The target is SCH01S_09_00140, a UPF0235 family protein from Sphingomonas, and the binder is a nanobody (VHH).

Target sequence, which may cover only one domain: MTTLWSHTPDGLLLTVCVTPKASRTAITGTTPLPDGRTALTVRLAAPPVDGAPNTELTTFLAKALGVPKSAITLASGQTARVKTLRIEGPAEAVAGRLCGALER

Starting nanobody: QVQLQESGGGLVQAGGSLRLSCAASGSISSINVGGWYRQAPGKQREFVAISAGRYTSYAGSVKGRFTISRDNAKNTVYLQMNSLEPEDTAVYYCNVYDNGRTYWGQGTQVTVSA

Predicted starting complex, target first:
Amino acid sequence: MTTLWSHTPDGLLLTVCVTPKASRTAITGTTPLPDGRTALTVRLAAPPVDGAPNTELTTFLAKALGVPKSAITLASGQTARVKTLRIEGPAEAVAGRLCGALER
Amino acid sequence: QVQLQESGGGLVQAGGSLRLSCAASGSISSINVGGWYRQAPGKQREFVAISAGRYTSYAGSVKGRFTISRDNAKNTVYLQMNSLEPEDTAVYYCNVYDNGRTYWGQGTQVTVSA
């Protein structure tokens, strides 16, 4: 059983694999991780300097998932390509928006 | 504009099985996101399962025993509950997210006796 997100009392934990310096910022799909999790794949236009990719990631995902930017915090992976985000919000709404973005 | 009706609850012995149904009616074209929660007396409501698109997620306490599914032709969300334990005793609520809104059912009682 493959898990794209984990449910928390206040929302979701989402694992993301990022690629910086892309031509445009976009959700590109999913990829399996060795530990059985599935990561969301995201390309970021920001260059890999001074935390710019992390800021662009959270700003982009907040818009895509319909939550305020303050609802998304980086739980781990500050300097890594694989990151875990804590997303506060109604879990069904966030999950629905995420799946809609993947089906485009 | 969406109404949800749960059914399938009841009394069952430990080790038994139940299948809960959550039928959606009203202004809904299909169920893309549906979930199940439960609340035991004196406890907070807790997450059980969610189905969104082709993805599912389960609470650790029910993983491997419970299965969420959807039948879009009937606009119905199901929860198959196997290997029931007394600790599964609760009122079970379904929800559906549609068109920016979350709708909740009235709940159905599940009681698991030793």

The site combines a helix spanning target Ala91 to Cys99 with an N-terminal loop and strand that include target Leu4, Trp5 and His7. Numbering runs sequentially along each chain rather than by an antibody scheme, and residues not marked as the target's belong to the binder. All structures and binding effects here are computed, and only experiments could confirm them.

Problem: Trial 1 makes p.Ile50Leu in CDR2. How does it compare with the starting design?

Solution: Predicted binding is stronger, and this becomes the running best. Leucine keeps isoleucine's contacts with target Trp5 and Glu92 and adds target Ala91, suggesting that its branching fits better. Meanwhile, Thr102 replaces framework Tyr37 as a hydrogen-bond partner of target Glu92.

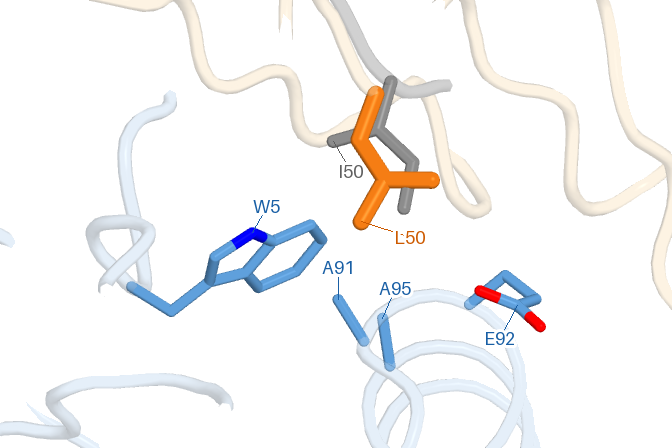
The p.Ile50Leu substitution, with the old side chain gray, the new one orange, and target Trp5, Ala91, Glu92 and Ala95 blue. The close-ups each come from a single predicted structure, whose polar contacts are dashed; the description keeps to bonds found in a majority of the models.

Problem: What does p.Leu50Phe, an aromatic residue at the same position, do in trial 2?

Solution: It ranks lower, so Leu50 stays. The ring gains target His7 and Ala95 but loses target Ala91. Tyr37 takes over from Thr102 at target Glu92, and Ser57 hydrogen-bonds to the target Trp5 backbone. The added contacts do not explain the decline.

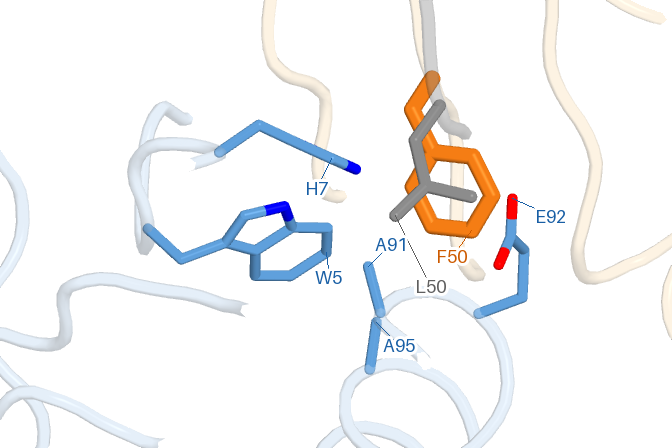
The p.Leu50Phe substitution beside target Trp5, His7, Ala91, Glu92 and Ala95.

Problem: Trial 3 introduces p.Asn95Glu in CDR3. What is the effect?

Solution: The variant is expected to be a far weaker binder and is dropped. Asn95 hydrogen-bonds to target Glu92, whereas the glutamate variant has no reliable modelled placement. Replacing a hydrogen-bond donor with an acid probably sets two negative charges against each other.

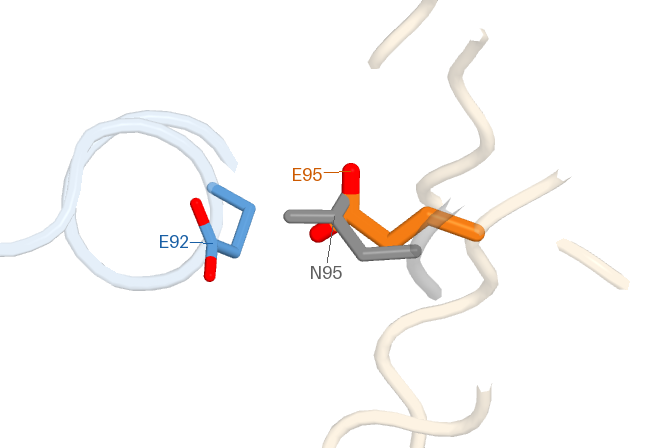
The p.Asn95Glu substitution with target Glu92.

Problem: Trial 4 combines p.Tyr55Asn + p.Thr102Ile, in CDR2 and CDR3. How does the pair fare?

Solution: It is expected to enhance affinity, and both substitutions are carried forward. Tyr55 touched target Thr2, Leu4, Trp5, Cys99 and Leu102; Asn55 keeps only target Leu4 and Trp5 but hydrogen-bonds to the former's backbone. Ile102 rests against target Glu92 without threonine's hydrogen bond, and Tyr37 bonds to that glutamate again. Neither substitution can be credited alone.

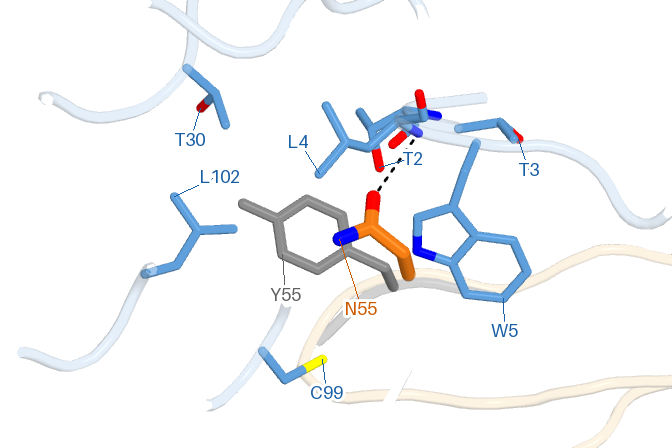
The p.Tyr55Asn substitution among target residues including Leu4, Trp5, Cys99 and Leu102.

Problem: Trial 5 tests p.Ile102Ser. How does a small polar residue compare here?

Solution: Predicted binding is weaker, and Ile102 remains. Serine adds a hydrogen bond to target Glu92, which isoleucine only lay against, but Tyr37 and Asn95 both lose theirs. The hydroxyl may compete with more useful partners for the same carboxylate.

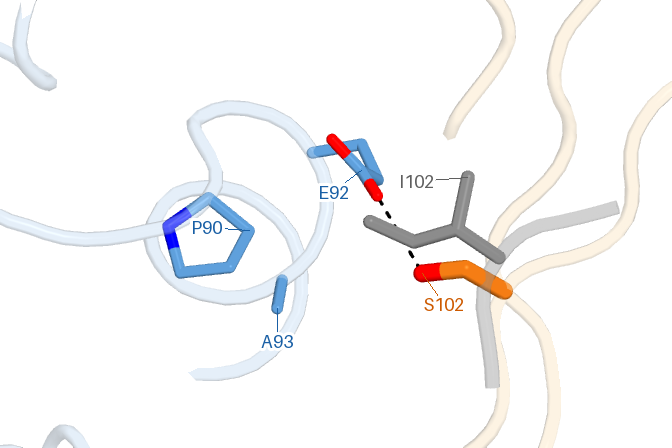
The p.Ile102Ser substitution near target Pro90, Glu92 and Ala93.

Problem: What follows from p.Asn55Tyr + p.Tyr97Asp, a CDR2 reversion and a CDR3 change, in trial 6?

Solution: The pair ranks far lower and is discarded. The binder shifts, and position 55 trades target Leu4 and Trp5, including the backbone bond, for target Cys99. Tyr97 covered target Glu92, Ala93 and Gly96, whereas Asp97 only grazes target Arg97. Either substitution, or both, could be responsible.

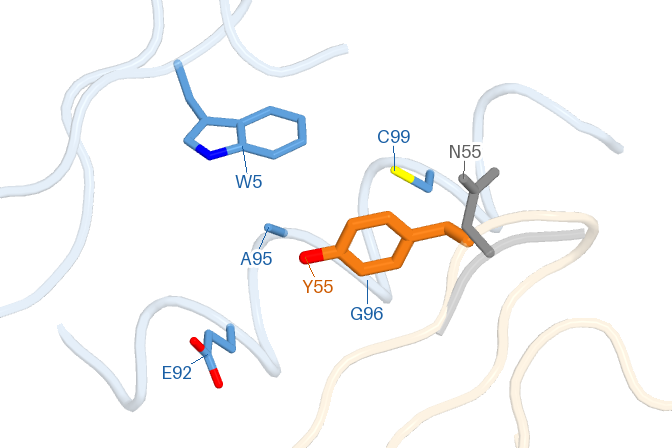
The p.Asn55Tyr substitution near target Trp5, Ala95 and Cys99, with the old binder laid onto the new pose.

Problem: Trial 7 places an amide in CDR3 with p.Ile102Asn. What happens?

Solution: This is expected to reduce affinity sharply, so isoleucine is retained. Ile102 lay against target Glu92, but with asparagine no dependable complex emerges. The position may prefer a nonpolar side chain despite its charged neighbour.

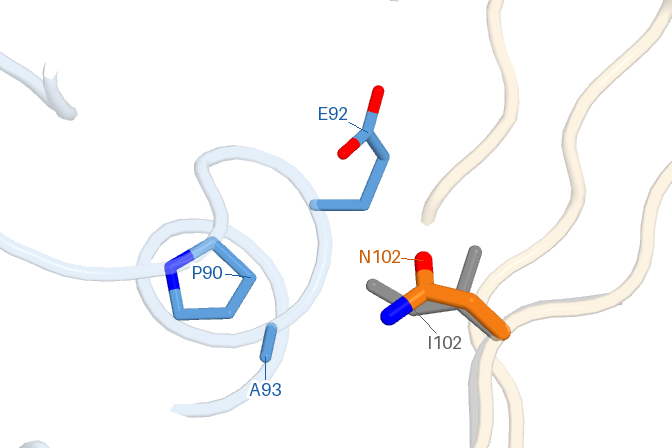
The p.Ile102Asn variant on the earlier pose, with target Pro90, Glu92 and Ala93.

Problem: How does p.Ala52Val in CDR2 perform in trial 8?

Solution: Predicted binding is much weaker, and Ala52 stays. Valine keeps alanine's contacts with target Trp5 and Ala95 and reaches target Cys99, while Ile102 moves from target Glu92 to target Pro90. The extra bulk may disturb a close fit, although the contacts alone hardly explain so large a loss.

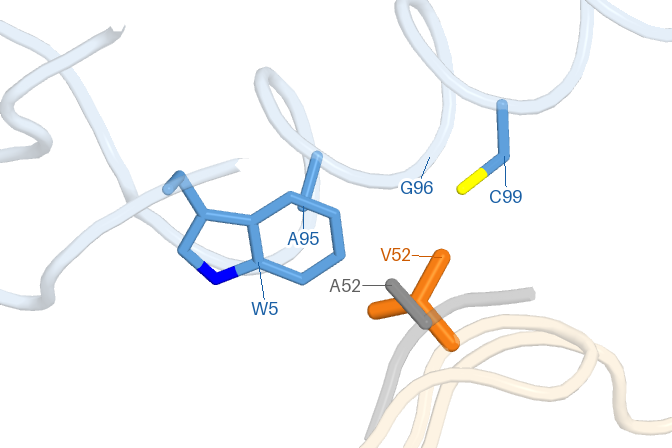
The p.Ala52Val substitution with target Trp5, Ala95, Gly96 and Cys99.

Problem: Trial 9 brings a positive charge into CDR3 through p.Tyr97Lys. What is the result?

Solution: The design ranks far lower and is set aside. Tyrosine lay along target Glu92, Ala93 and Gly96, while the lysine variant cannot be placed with confidence. A flexible, charged chain is probably a poor replacement for a broad ring on this helix.

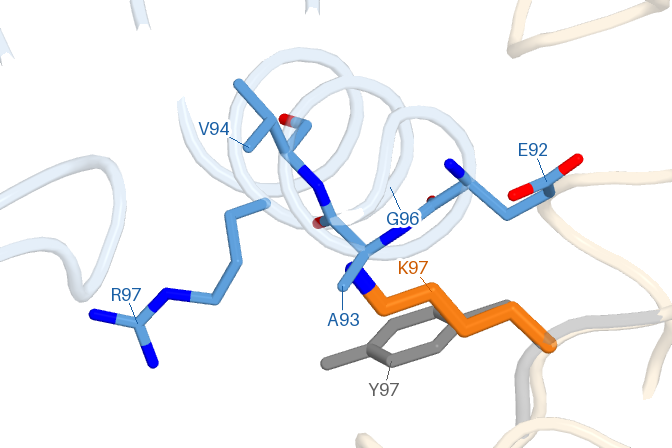
The p.Tyr97Lys variant on the earlier pose, near target Glu92, Ala93, Gly96 and Arg97.

Problem: What about a hydrophobic residue there, p.Tyr97Leu, in trial 10?

Solution: It is expected to be a much weaker binder, so Tyr97 remains. Leucine faces the same target Glu92, Ala93 and Gly96 but scarcely reaches them. Hydrophobicity alone seems insufficient without the ring's length and flat face.

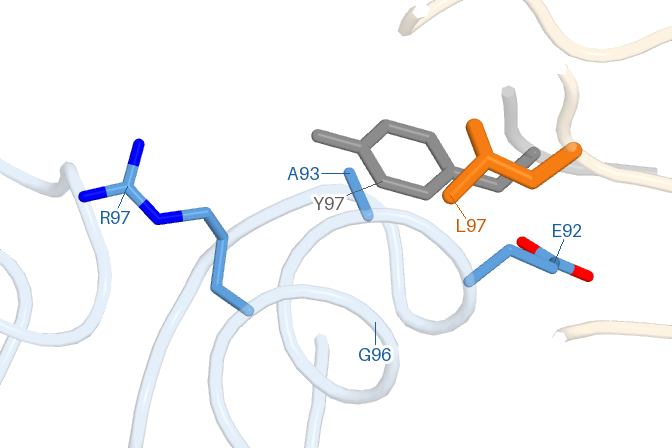
The p.Tyr97Leu substitution beside target Glu92, Ala93, Gly96 and Arg97.

Problem: Trial 11 changes CDR1 with p.Val33Arg. How does it rank?

Solution: It ranks far below the running best, which keeps Val33. Valine sits against target Glu92, and the arginine variant finds no convincing binding arrangement. Arginine can form a salt bridge with glutamate, but there may be too little room for it here.

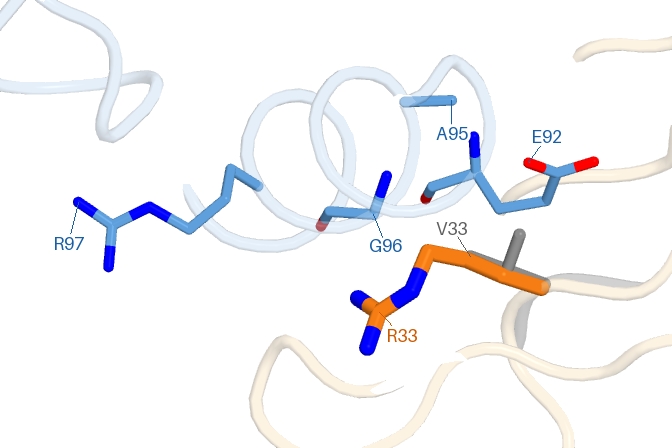
The p.Val33Arg variant on the earlier pose, with target Glu92, Ala95, Gly96 and Arg97.

Problem: What is the effect of p.Leu50Met in CDR2, in trial 12?

Solution: Predicted binding is essentially unchanged, and Leu50 is retained. Methionine meets the same target Trp5, Ala91 and Glu92, though Ala52 loses contact with target Ala95. Either nonpolar chain appears to fill this space adequately.

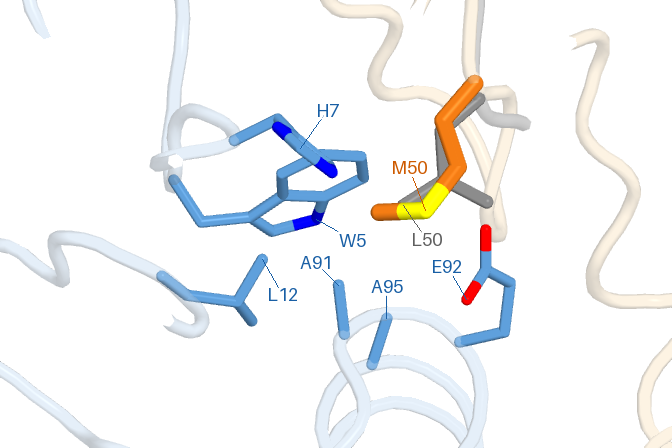
The p.Leu50Met substitution among target residues including Trp5, Ala91, Glu92 and Ala95.

Problem: Trial 13 shortens a CDR3 side chain with p.Ile102Val. What follows?

Solution: The variant ranks about level with the running best, so Ile102 stays. Valine only brushes target Glu92, where isoleucine made fuller contact, and Asn55 picks up target Thr3. Branched, nonpolar character may matter more here than exact reach.

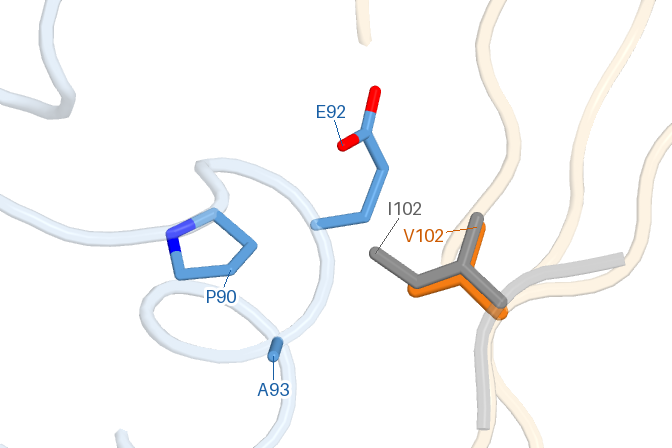
The p.Ile102Val substitution near target Pro90, Glu92 and Ala93.

Problem: How does p.Ile102Gln compare in trial 14?

Solution: A large reduction in affinity is expected, and the variant is dropped. Isoleucine's contact with target Glu92 gives way to an uncertain placement of the whole binder. Together with serine and asparagine, this suggests that polar side chains suit the position poorly.

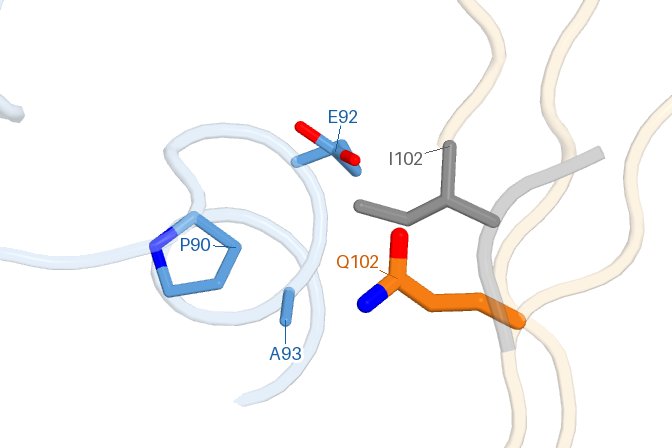
The p.Ile102Gln substitution with target Pro90, Glu92 and Ala93.

Problem: Trial 15 alters CDR2 and CDR3 with p.Ala52Asn + p.Tyr97Asn. What is the outcome?

Solution: Predicted binding is far weaker, and neither is kept. Ala52 touched target Trp5 and Ala95, and Tyr97 covered the target helix, but the variant yields no trustworthy complex. Crowding at 52 and loss of the ring at 97 are both plausible, and this trial cannot separate them.

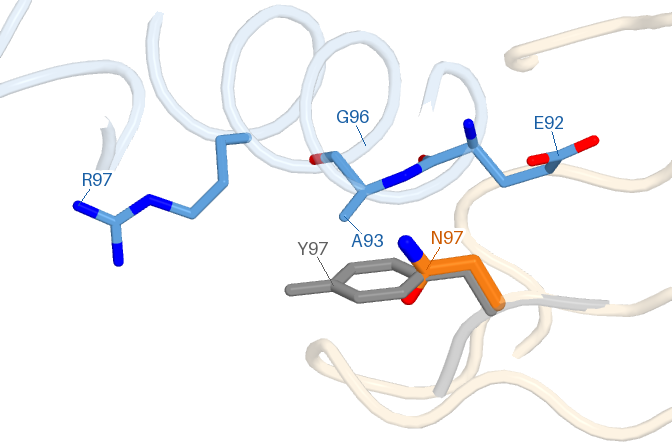
The p.Tyr97Asn substitution on the earlier pose, beside target Glu92, Ala93, Gly96 and Arg97.

Problem: What do two CDR2 substitutions, p.Asn55Ser + p.Ser57Thr, do in trial 16?

Solution: Together they rank far lower and are discarded. Asn55 and Ser57 hydrogen-bonded to the target backbone at Leu4 and His7, respectively, while the variant's binding geometry is unresolved. Serine may be too short at 55, or threonine's methyl group awkward at 57, but neither effect is isolated.

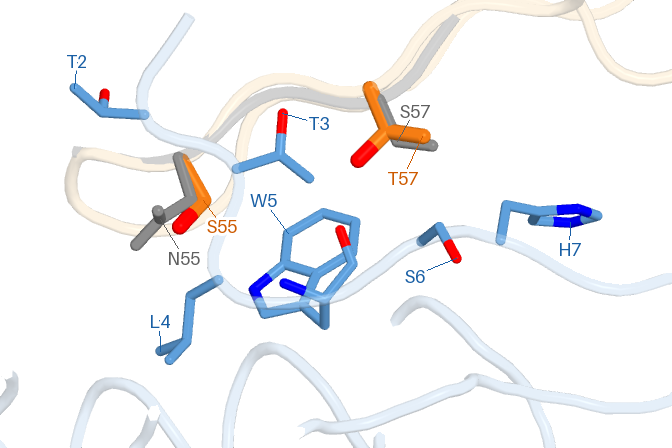
The p.Asn55Ser + p.Ser57Thr variant on the earlier pose, along target Thr2 to His7.

Problem: Trial 17 adds a negative charge to CDR2 with p.Ser57Asp. How does it fare?

Solution: It is expected to be a stronger binder and becomes the running best. Aspartate preserves the contact with target Trp5 and the bond to the target His7 backbone, and it adds target Ser6. Asn55 also gains target Thr3. A carboxylate is a good acceptor for backbone amide groups, which may suit this strand.

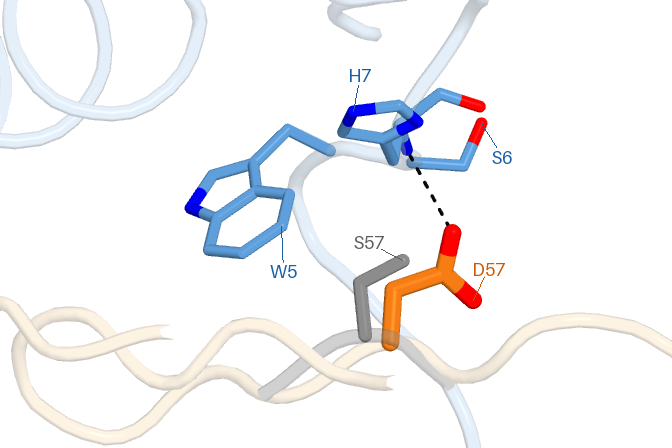
The p.Ser57Asp substitution beside target Trp5, Ser6 and His7.

Problem: What happens at the same position with p.Asp57Tyr in trial 18?

Solution: Predicted binding is much weaker, so Asp57 stays. Aspartate fitted along target Trp5 to His7, but tyrosine leaves the binder without a credible placement. The ring is probably too large to preserve the close backbone hydrogen bond.

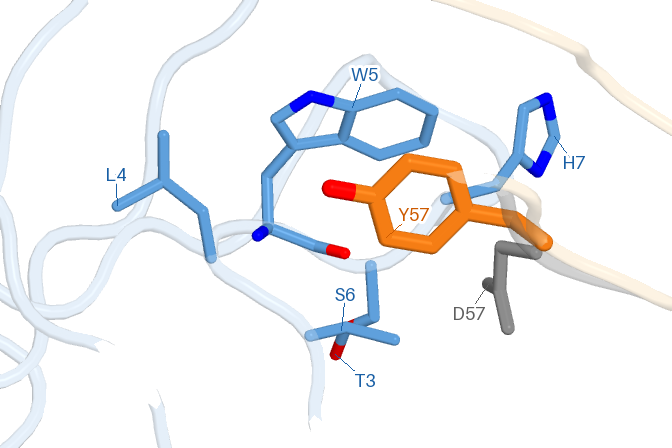
The p.Asp57Tyr variant on the earlier pose, along target Thr3 to His7.

Problem: Trial 19 makes p.Ala52Met in CDR2. What is its effect?

Solution: It is expected to reduce affinity greatly, and Ala52 is retained. Alanine nestles against target Trp5 and Ala95, whereas methionine gives no well-defined complex. As with valine, limited space is the likely reason.

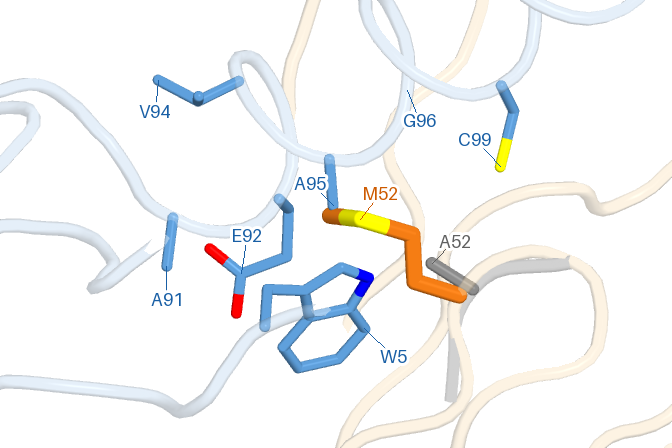
The p.Ala52Met variant on the earlier pose, near target Trp5, Ala95 and Cys99.

The overall best is the trial 17 design, carrying p.Ile50Leu + p.Tyr55Asn + p.Ser57Asp + p.Thr102Ile. Its predicted binding is far stronger than that of the starting design, and its interface is modelled with confidence.

Final nanobody: QVQLQESGGGLVQAGGSLRLSCAASGSISSINVGGWYRQAPGKQREFVALSAGRNTDYAGSVKGRFTISRDNAKNTVYLQMNSLEPEDTAVYYCNVYDNGRIYWGQGTQVTVSA

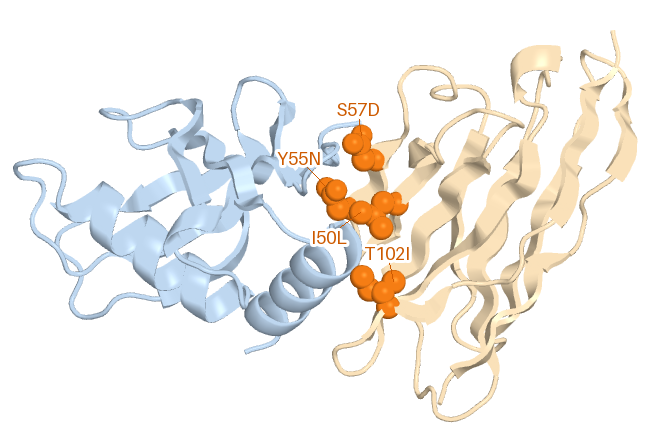
The whole final complex, with the target pale blue, the binder pale orange and side chains that differ from the start as orange spheres.

The predictions favor a binder organized around target Glu92 on the helix and target Trp5 on the strand. Tyr37 and Asn95 supply the glutamate with neutral hydrogen-bond donors, while Val33 and a branched nonpolar residue at 102, isoleucine or valine, sit alongside. Tyr97 lays its ring on the helix. Leucine or methionine at 50 and a small alanine at 52 bridge helix and strand. Along the target's N-terminal segment, Phe47 meets target His7, and the short polar side chains of Asp57 and Asn55 bond to the backbone, although Asn55 was only ever changed together with another residue.

The predictions disfavor extra bulk at 52, aromatic rings at 50 or 57, arginine at 33, glutamate at 95, serine or amides at 102, and loss of the ring at 97. They favor a close fit that preserves the existing hydrogen bonds over simply adding contacts or complementary charges.